A binder to the CRM domain-containing protein from an Opitutae bacterium faced a chemically mixed surface. Methionine, leucine and valine side chains lay among charged and hydroxyl-bearing residues, on a site built from helix, strand and loop. Covering nonpolar groups generally favors association, whereas taking water away from polar groups carries a cost, so the problem was to suit both kinds of chemistry at once.

Target sequence: MIPSTGKERRTLKSMAKVRTVDIKIGKKGLTENAIKEIKIVLERDKMIKVAFSQEKIKRAELVKTLEDSLNSTLIELVGKTATFVI

Starting minibinder, 73 residues: GPSLDELVRELRRRVRQASGASPAARRRILRIFRESLDNPILLQILASAIRRRFPDNRSIQRAMRRIVRRVRQ

Here is the predicted structure of the unmutated complex.
Amino acid sequence: MIPSTGKERRTLKSMAKVRTVDIKIGKKGLTENAIKEIKIVLERDKMIKVAFSQEKIKRAELVKTLEDSLNSTLIELVGKTATFVI
Amino acid sequence: GPSLDELVRELRRRVRQASGASPAARRRILRIFRESLDNPILLQILASAIRRRFPDNRSIQRAMRRIVRRVRQ
Repeated sequence: MIPSTGKERRTLKSMAKVRTVDIKIGKKGLTENAIKEIKIVLERDKMIKVAFSQEKIKRAELVKTLEDSLNSTLIELVGKTATFVI
Repeated sequence: GPSLDELVRELRRRVRQASGASPAARRRILRIFRESLDNPILLQILASAIRRRFPDNRSIQRAMRRIVRRVRQ
């Protein structure tokens, strides 16, 4: 989903803040198994919180990959943890 | 069957009484719930959050599922 109002965006961020990390992305990056697990969680919950081990530039690349390949939307990125919705 | 208002009141009561969460966490969940009532997708996300926050509280989970089902109708 793409939030259409400030209220929706604020609500999604509040949900992101109370959600624990679903998956950690290690040095191997977005492996086929990681993407499969992410798809399962997104389909089930419509939201996922992902923790990255990579540094800022690589992390930004992985975030864009998750948005593009899974047609998801980044709601919040705090430190190395990002929350996506579909 | 119960009205949407009755289902909402039941969920709020059970969350207020739930153990294992701080009063602040319970208040935040209830605020998020009120903000999500008019959006089925937000309700699905909230339902998953409730399952994760109260994994052993089947009454809360059942109450939330009834609300999601009613809103989808």

All structures and effects on binding described here were computed, and none was measured experimentally.

The starting design met the target mainly through two helices. On binder helix 2, Arg28, Ile32 and Glu35 lay along the target helix that runs through Lys7 and Val18. On helix 3, Leu42 and Ile45 reached target Leu12 and Met15, respectively, while Ser48, Arg51 and Arg52 faced a polar region around target Arg19, Asp22 and Asp45. Each variant was made from, and compared with, the best design so far, called the current lead.

## Variant 1: position 35

Glutamate 35, in binder helix 2, was changed to threonine, and predicted target engagement fell relative to the starting design. Glu35 had rested against target Lys7 and hydrogen-bonded to Thr11. Threonine kept these interactions and added packing against Thr11, so the local contacts did not explain the loss. Glutamate was retained.

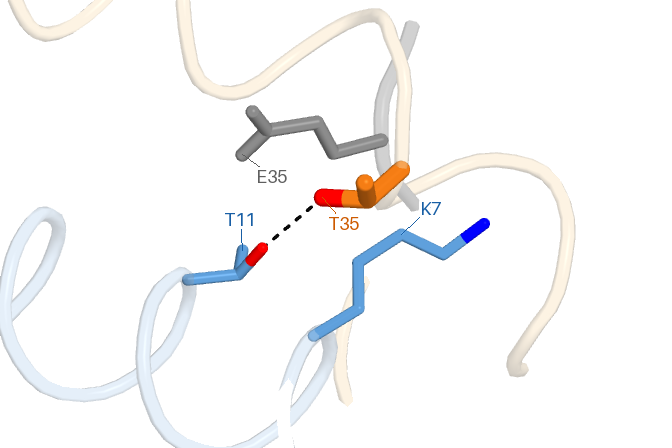
Glutamate 35 to threonine, with the old side chain in gray, the new one in orange, and target Lys7 and Thr11 in blue. Dashes in these pictures mark polar contacts in a single prediction; some don't hold up in repeat predictions, and the text doesn't count them.

## Variant 2: position 32

Carrying isoleucine 32 to arginine in helix 2, the binder was severely impaired in predicted binding. Ile32 had lain against target Ser14 and Met15, but the variant could not be placed reliably on the target. A long, charged side chain was probably a poor substitute for compact hydrocarbon beside methionine. The mutation was discarded.

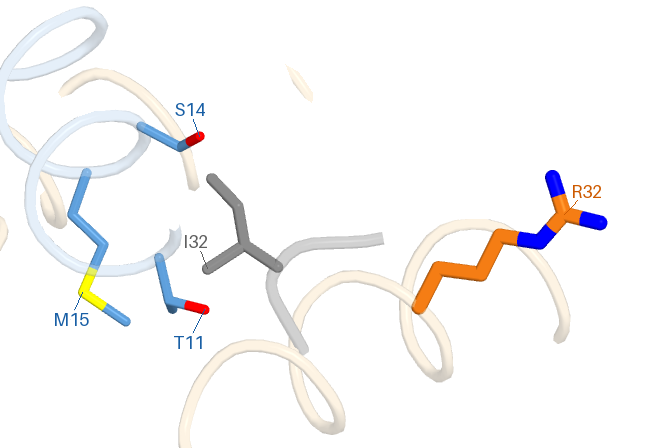
Isoleucine 32 to arginine, superimposed on the earlier design's pose, with target Thr11, Ser14 and Met15.

## Variant 3: position 49

Changing alanine 49 to isoleucine, in helix 3, gave a large gain in predicted affinity. Alanine had made no consistent contact, whereas isoleucine reached target Met15, Val18 and Arg19. The larger side chain presumably covered nonpolar surface that a methyl group left exposed. Nearby, binder Arg53 gained a hydrogen bond to the backbone of target Val18, although binder Glu35 and Arg52 gave up some contacts. This variant became the current lead.

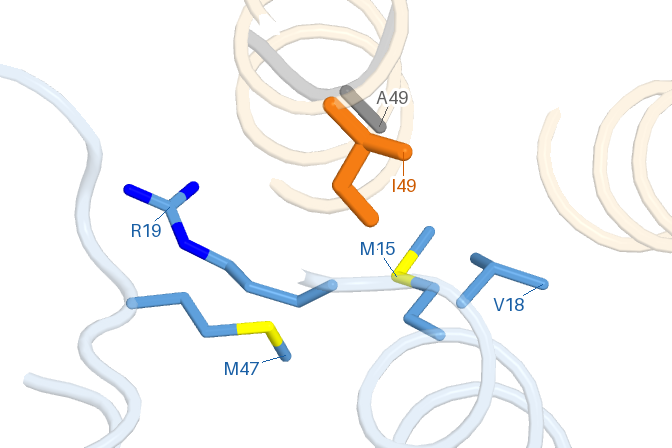
Alanine 49 to isoleucine, with target Met15, Val18, Arg19 and Met47.

## Variant 4: positions 32, 35 and 39

Isoleucine 32 to threonine and glutamate 35 to aspartate in helix 2, with asparagine 39 to glutamate in the following loop, were together predicted to be highly unfavorable. In the current lead, Ile32 covered target Ser14 and Met15, Glu35 hydrogen-bonded to target Thr11, and Asn39 only grazed target Glu8. No dependable arrangement emerged for the variant. Loss of the nonpolar Ile32 was a plausible cause, given variant 2, but could not be separated from the other mutations. None was kept.

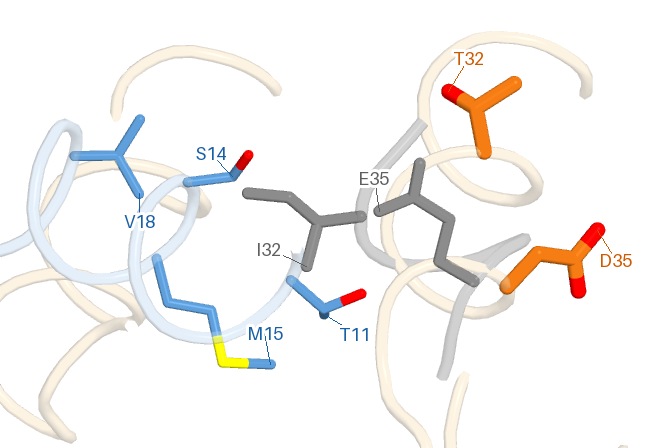
Isoleucine 32 to threonine and glutamate 35 to aspartate, overlaid on the earlier design's pose, with target Thr11, Ser14, Met15 and Val18.

## Variant 5: position 49

When isoleucine 49 to methionine was assessed, modelled binding was weaker than that of the current lead. Methionine still touched target Met15 but no longer Val18 or Arg19, and hydrogen bonds from binder Ser48 and Arg53 disappeared. Since both side chains are nonpolar, the branched shape of isoleucine appeared to matter, and it stayed.

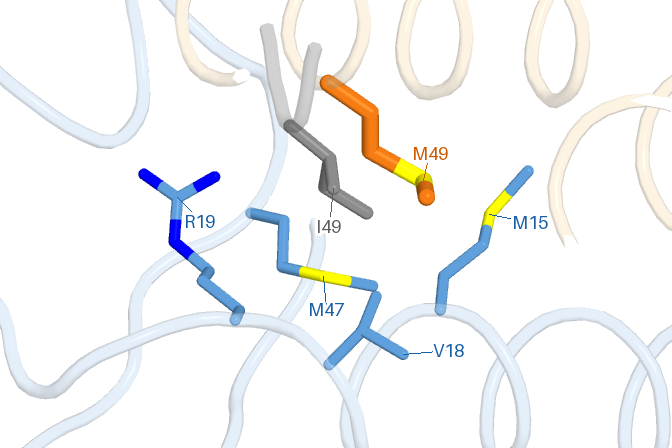
Isoleucine 49 to methionine, beside target Met15, Val18, Arg19 and Met47.

## Variant 6: positions 28, 36 and 48

After arginine 28 to glutamate and serine 36 to glycine in helix 2, and serine 48 to aspartate in helix 3, the binder showed a large loss in computed affinity. Glu28 preserved contact with target Lys17 and Val18 and added a hydrogen bond to Ser14, while position 36 remained peripheral. Asp48 lost the serine's hydrogen bond to target Arg19 and brought a negative charge close to target Asp45. Repulsion there, or the tendency of glycine to loosen a helix, may have contributed. The set was rejected.

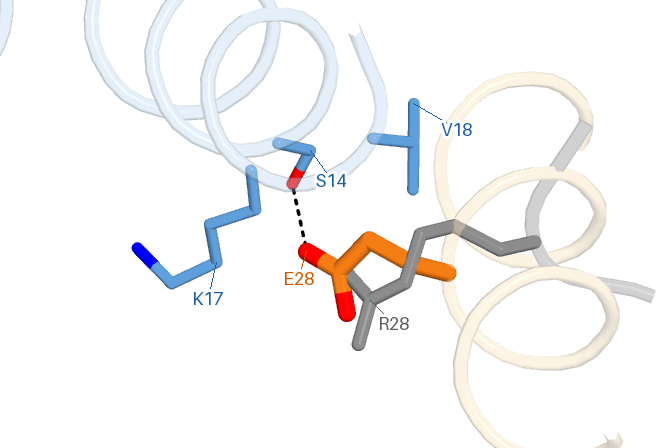
Arginine 28 to glutamate, with target Ser14, Lys17 and Val18.

## Variant 7: positions 39, 41 and 42

The combined effect of asparagine 39 to glutamine in the loop, with isoleucine 41 to leucine and leucine 42 to phenylalanine in helix 3, was to reduce predicted engagement. Gln39 remained at the fringe of target Glu8. Leu41 added target Lys46 to the existing Met1 contact, and Phe42 extended beyond target Met1, Leu12 and Met15 to Glu8 and Thr11. These broader contacts offered no explanation for the decline, and the current lead stood.

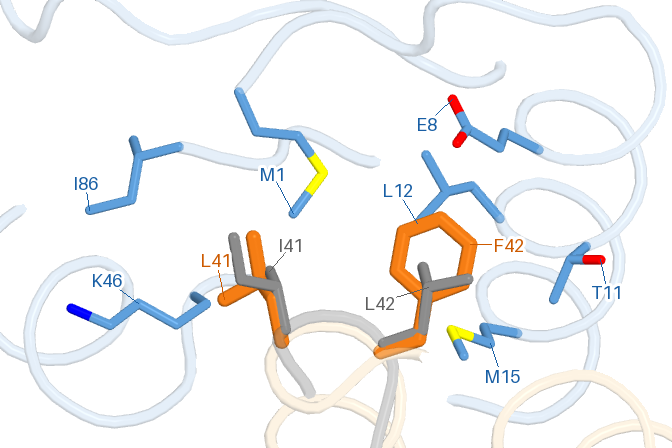
Leucine 42 to phenylalanine and isoleucine 41 to leucine, with target residues including Met1, Leu12, Met15 and Lys46.

## Variant 8: position 44

With glutamine 44 changed to histidine in helix 3, the binder was essentially unchanged in predicted binding. Histidine maintained the contact with target Lys46, touched target Asp45 and hydrogen-bonded to the backbone of target Arg44. The new bond may simply have replaced one to water. The mutation was not adopted.

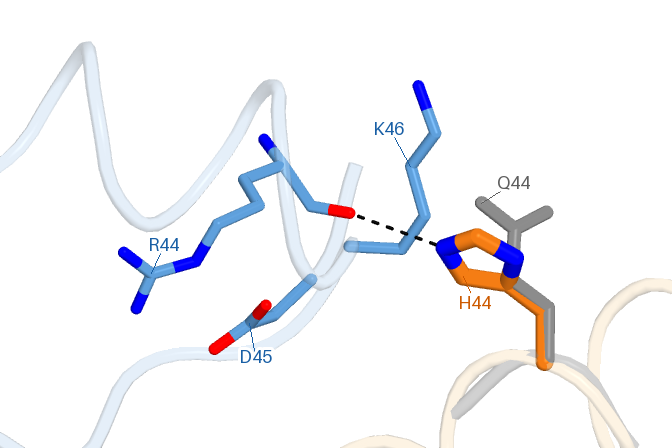
Glutamine 44 to histidine, with target Arg44, Asp45 and Lys46.

## Variant 9: positions 35, 46 and 48

Glutamate 35 to alanine in helix 2, with leucine 46 to methionine and serine 48 to glutamine in helix 3, left predicted affinity near parity. Ala35 and Gln48 lacked the former hydrogen bonds to target Thr11 and Arg19. Binder Met46 settled against target Met15, which Leu46 had scarcely reached, while binder Leu42 lost that same partner. Gains and losses may have cancelled, and none of the mutations was carried forward.

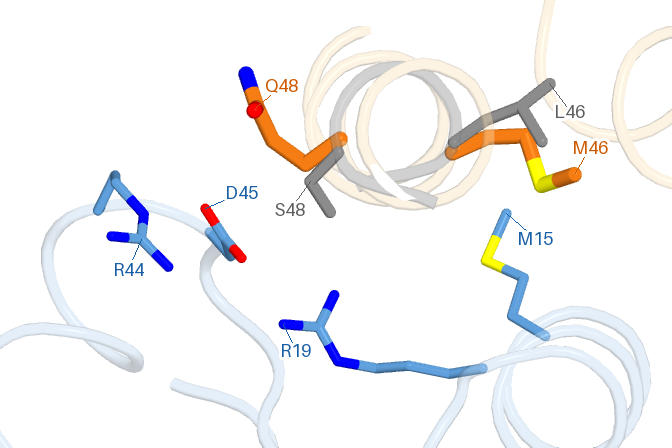
Serine 48 to glutamine and leucine 46 to methionine, with target Met15, Arg19, Arg44 and Asp45.

## Variant 10: positions 41, 42 and 49

Isoleucine 41 to methionine, leucine 42 to phenylalanine and isoleucine 49 to histidine, all in helix 3, were computed to be strongly unfavorable. Met41 stayed against target Met1, while Phe42 exchanged that residue for target Glu8 and Thr11. His49 still met target Val18 and Arg19, but replaced the packing against Met15 with a hydrogen bond to its backbone. A polar ring may have suited this patch poorly, although Phe42 had also appeared in an earlier unfavorable set. The variant was dropped.

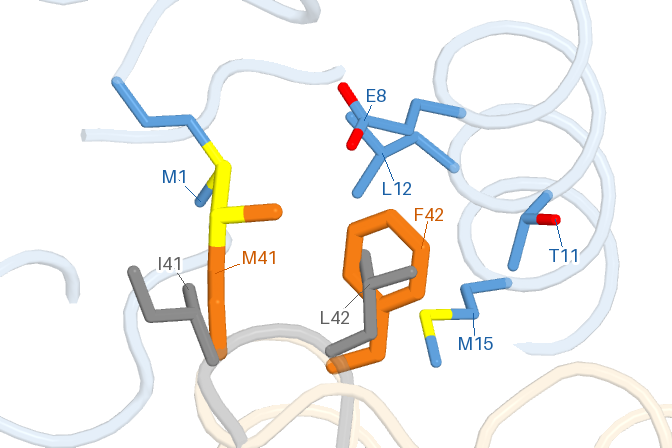
Leucine 42 to phenylalanine and isoleucine 41 to methionine, with target Met1, Glu8, Thr11, Leu12 and Met15.

## Variant 11: position 45

For isoleucine 45 to threonine, in helix 3, expected binding was weaker than that of the current lead. Ile45 had spanned target Met15, Lys46 and Met47. Threonine kept the methionines but lost Lys46, and binder Arg53 lost its hydrogen bond to target Val18. The shorter side chain probably covered less surface while placing a hydroxyl group among nonpolar neighbors. Isoleucine remained.

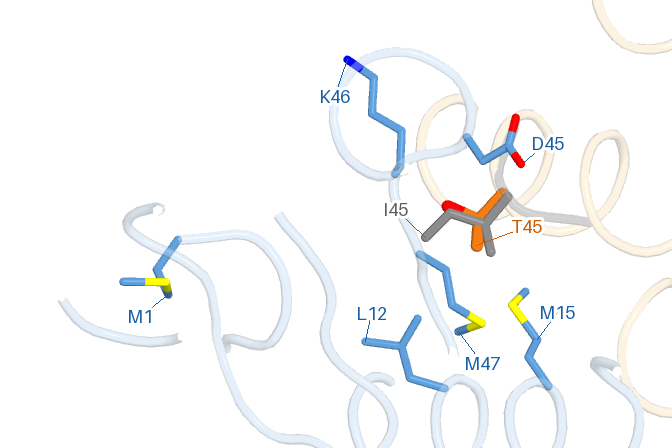
Isoleucine 45 to threonine, with target residues including Met15, Lys46 and Met47.

## Variant 12: position 53

After arginine 53 to leucine in helix 3, predicted affinity roughly matched that of the current lead. Leucine could not reproduce the hydrogen bond to the backbone of target Val18 and only brushed Val18 and Thr20. That bond therefore seemed to contribute little, which made its disappearance an unlikely explanation for variants 5 and 11. Arginine was left in place.

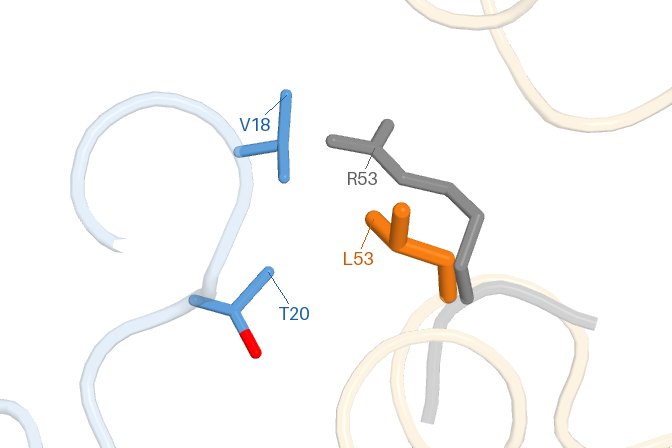
Arginine 53 to leucine, with target Val18 and Thr20.

## Variant 13: position 44

Changing glutamine 44 to asparagine left modelled engagement comparable to that of the current lead. Shorter by a methylene group, asparagine lost target Lys46 and found no lasting partner. Together with the histidine result, this suggested a tolerant position where adding or removing contacts mattered little. Glutamine was kept.

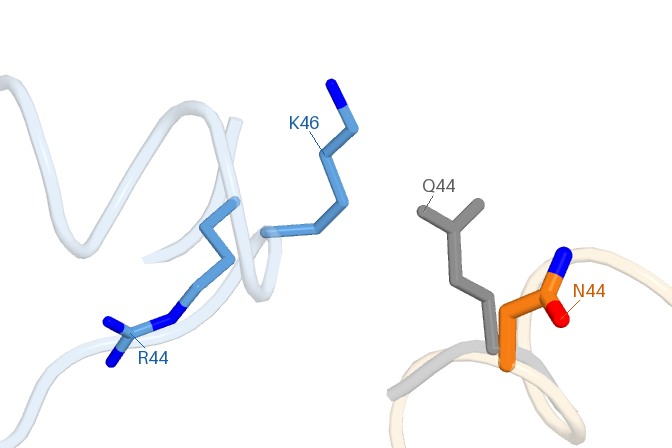
Glutamine 44 to asparagine, with target Arg44 and Lys46.

## Variant 14: position 49

Carrying isoleucine 49 to glutamate, the binder was greatly impaired in predicted binding. Glutamate formed a salt bridge with target Arg19 and still touched Val18, but no longer covered Met15. The ion pair apparently could not repay the lost packing and the cost of dehydrating a carboxylate. Ile49 was again retained.

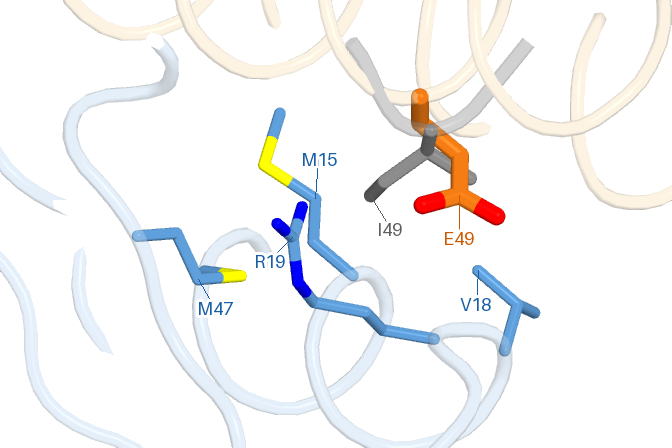
Isoleucine 49 to glutamate, with target Met15, Val18, Arg19 and Met47.

## Variant 15: positions 35, 41 and 48

Glutamate 35 to aspartate in helix 2, with isoleucine 41 to tyrosine and serine 48 to threonine in helix 3, produced a gain in predicted affinity. Asp35 traded the hydrogen bond to target Thr11 for contact with Lys7, and Thr48 reproduced the serine's interactions with target Arg19 and Asp45. Where Ile41 had touched target Met1, Tyr41 lay against target Leu12 and Ile86 and hydrogen-bonded to the Ile86 backbone. Pairing a broad ring with a hydroxyl group offered a plausible benefit, but no variant tested the tyrosine alone. All three mutations passed into the current lead.

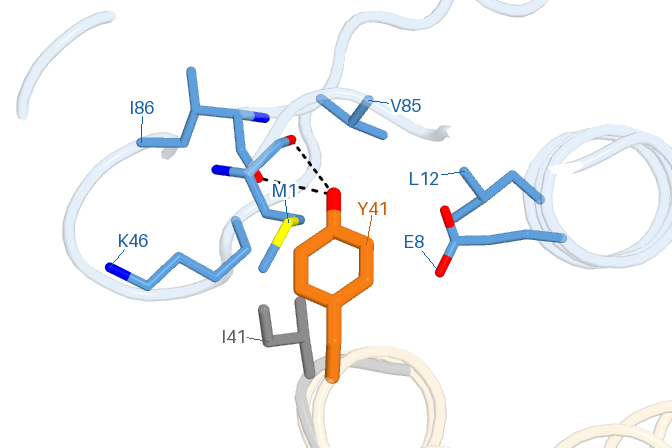
Isoleucine 41 to tyrosine, with target residues including Met1, Leu12 and Ile86.

## Variant 16: position 52

Arginine 52 to glutamine, in helix 3, was predicted to be favorable. Arginine had formed a salt bridge with target Asp22 and hydrogen bonds to Thr20 and the Val21 backbone, but its charge lay near target Arg19 and Arg44. Glutamine rested against target Arg19 and Thr20 and hydrogen-bonded to Asp22 and to both the side chain and backbone of Thr20. The neutral amide probably relieved repulsion while still satisfying polar partners. This variant became the current lead.

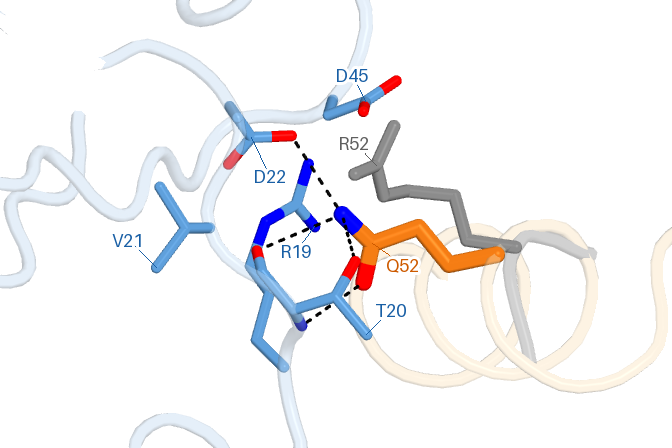
Arginine 52 to glutamine, with target Arg19, Thr20, Val21, Asp22 and Asp45.

## Variant 17: position 28

When arginine 28 to asparagine was assessed in helix 2, computed binding was on par with that of the current lead. The shorter side chain lost target Lys17 but kept Val18, which binder Ile32 now also reached. The length and charge of arginine thus appeared dispensable, but the mutation brought no advantage and was not kept.

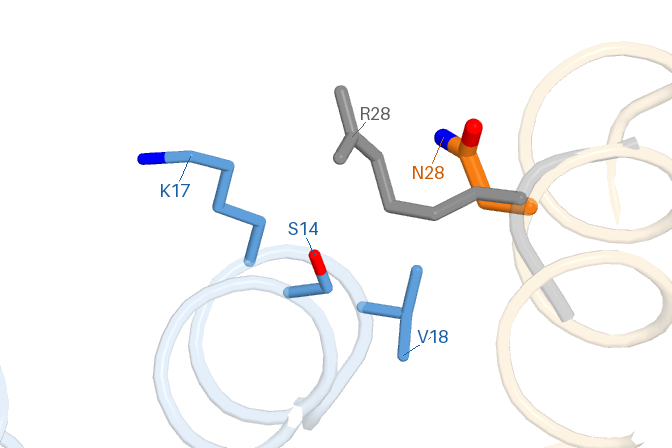
Arginine 28 to asparagine, with target Ser14, Lys17 and Val18.

## The resulting design

The best design overall was variant 16, which carried alanine 49 to isoleucine, glutamate 35 to aspartate, isoleucine 41 to tyrosine, serine 48 to threonine and arginine 52 to glutamine. Its predicted binding was far better than that of the starting design, and its interface was modelled with confidence.

Final sequence: GPSLDELVRELRRRVRQASGASPAARRRILRIFRDSLDNPYLLQILATIIRQRFPDNRSIQRAMRRIVRRVRQ

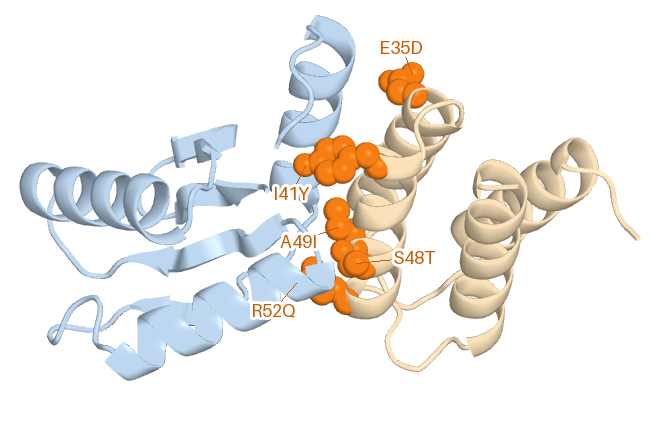
The whole final complex, with the target in pale blue, the binder in pale orange, and side chains that differ from the start as orange spheres.

The predictions favored a nonpolar core around target Met15, supplied by binder Ile32, Leu42, Ile45 and Ile49. The evidence was clearest at position 49, where branched isoleucine surpassed alanine, methionine and glutamate. Around this core, they favored neutral side chains able to form hydrogen bonds: glutamine at binder position 52 and, as part of a set with Asp35, tyrosine at 41 and threonine at 48. Binder positions 28, 44 and 53 tolerated the replacements tried.

The changes to avoid, according to the predictions, were charged or polar side chains at binder positions 32, 45 and 49, even when they offered a salt bridge, and threonine at 35. Charge beside a like charge on the target also appeared disfavored, as with arginine at position 52 and, less certainly, aspartate at 48.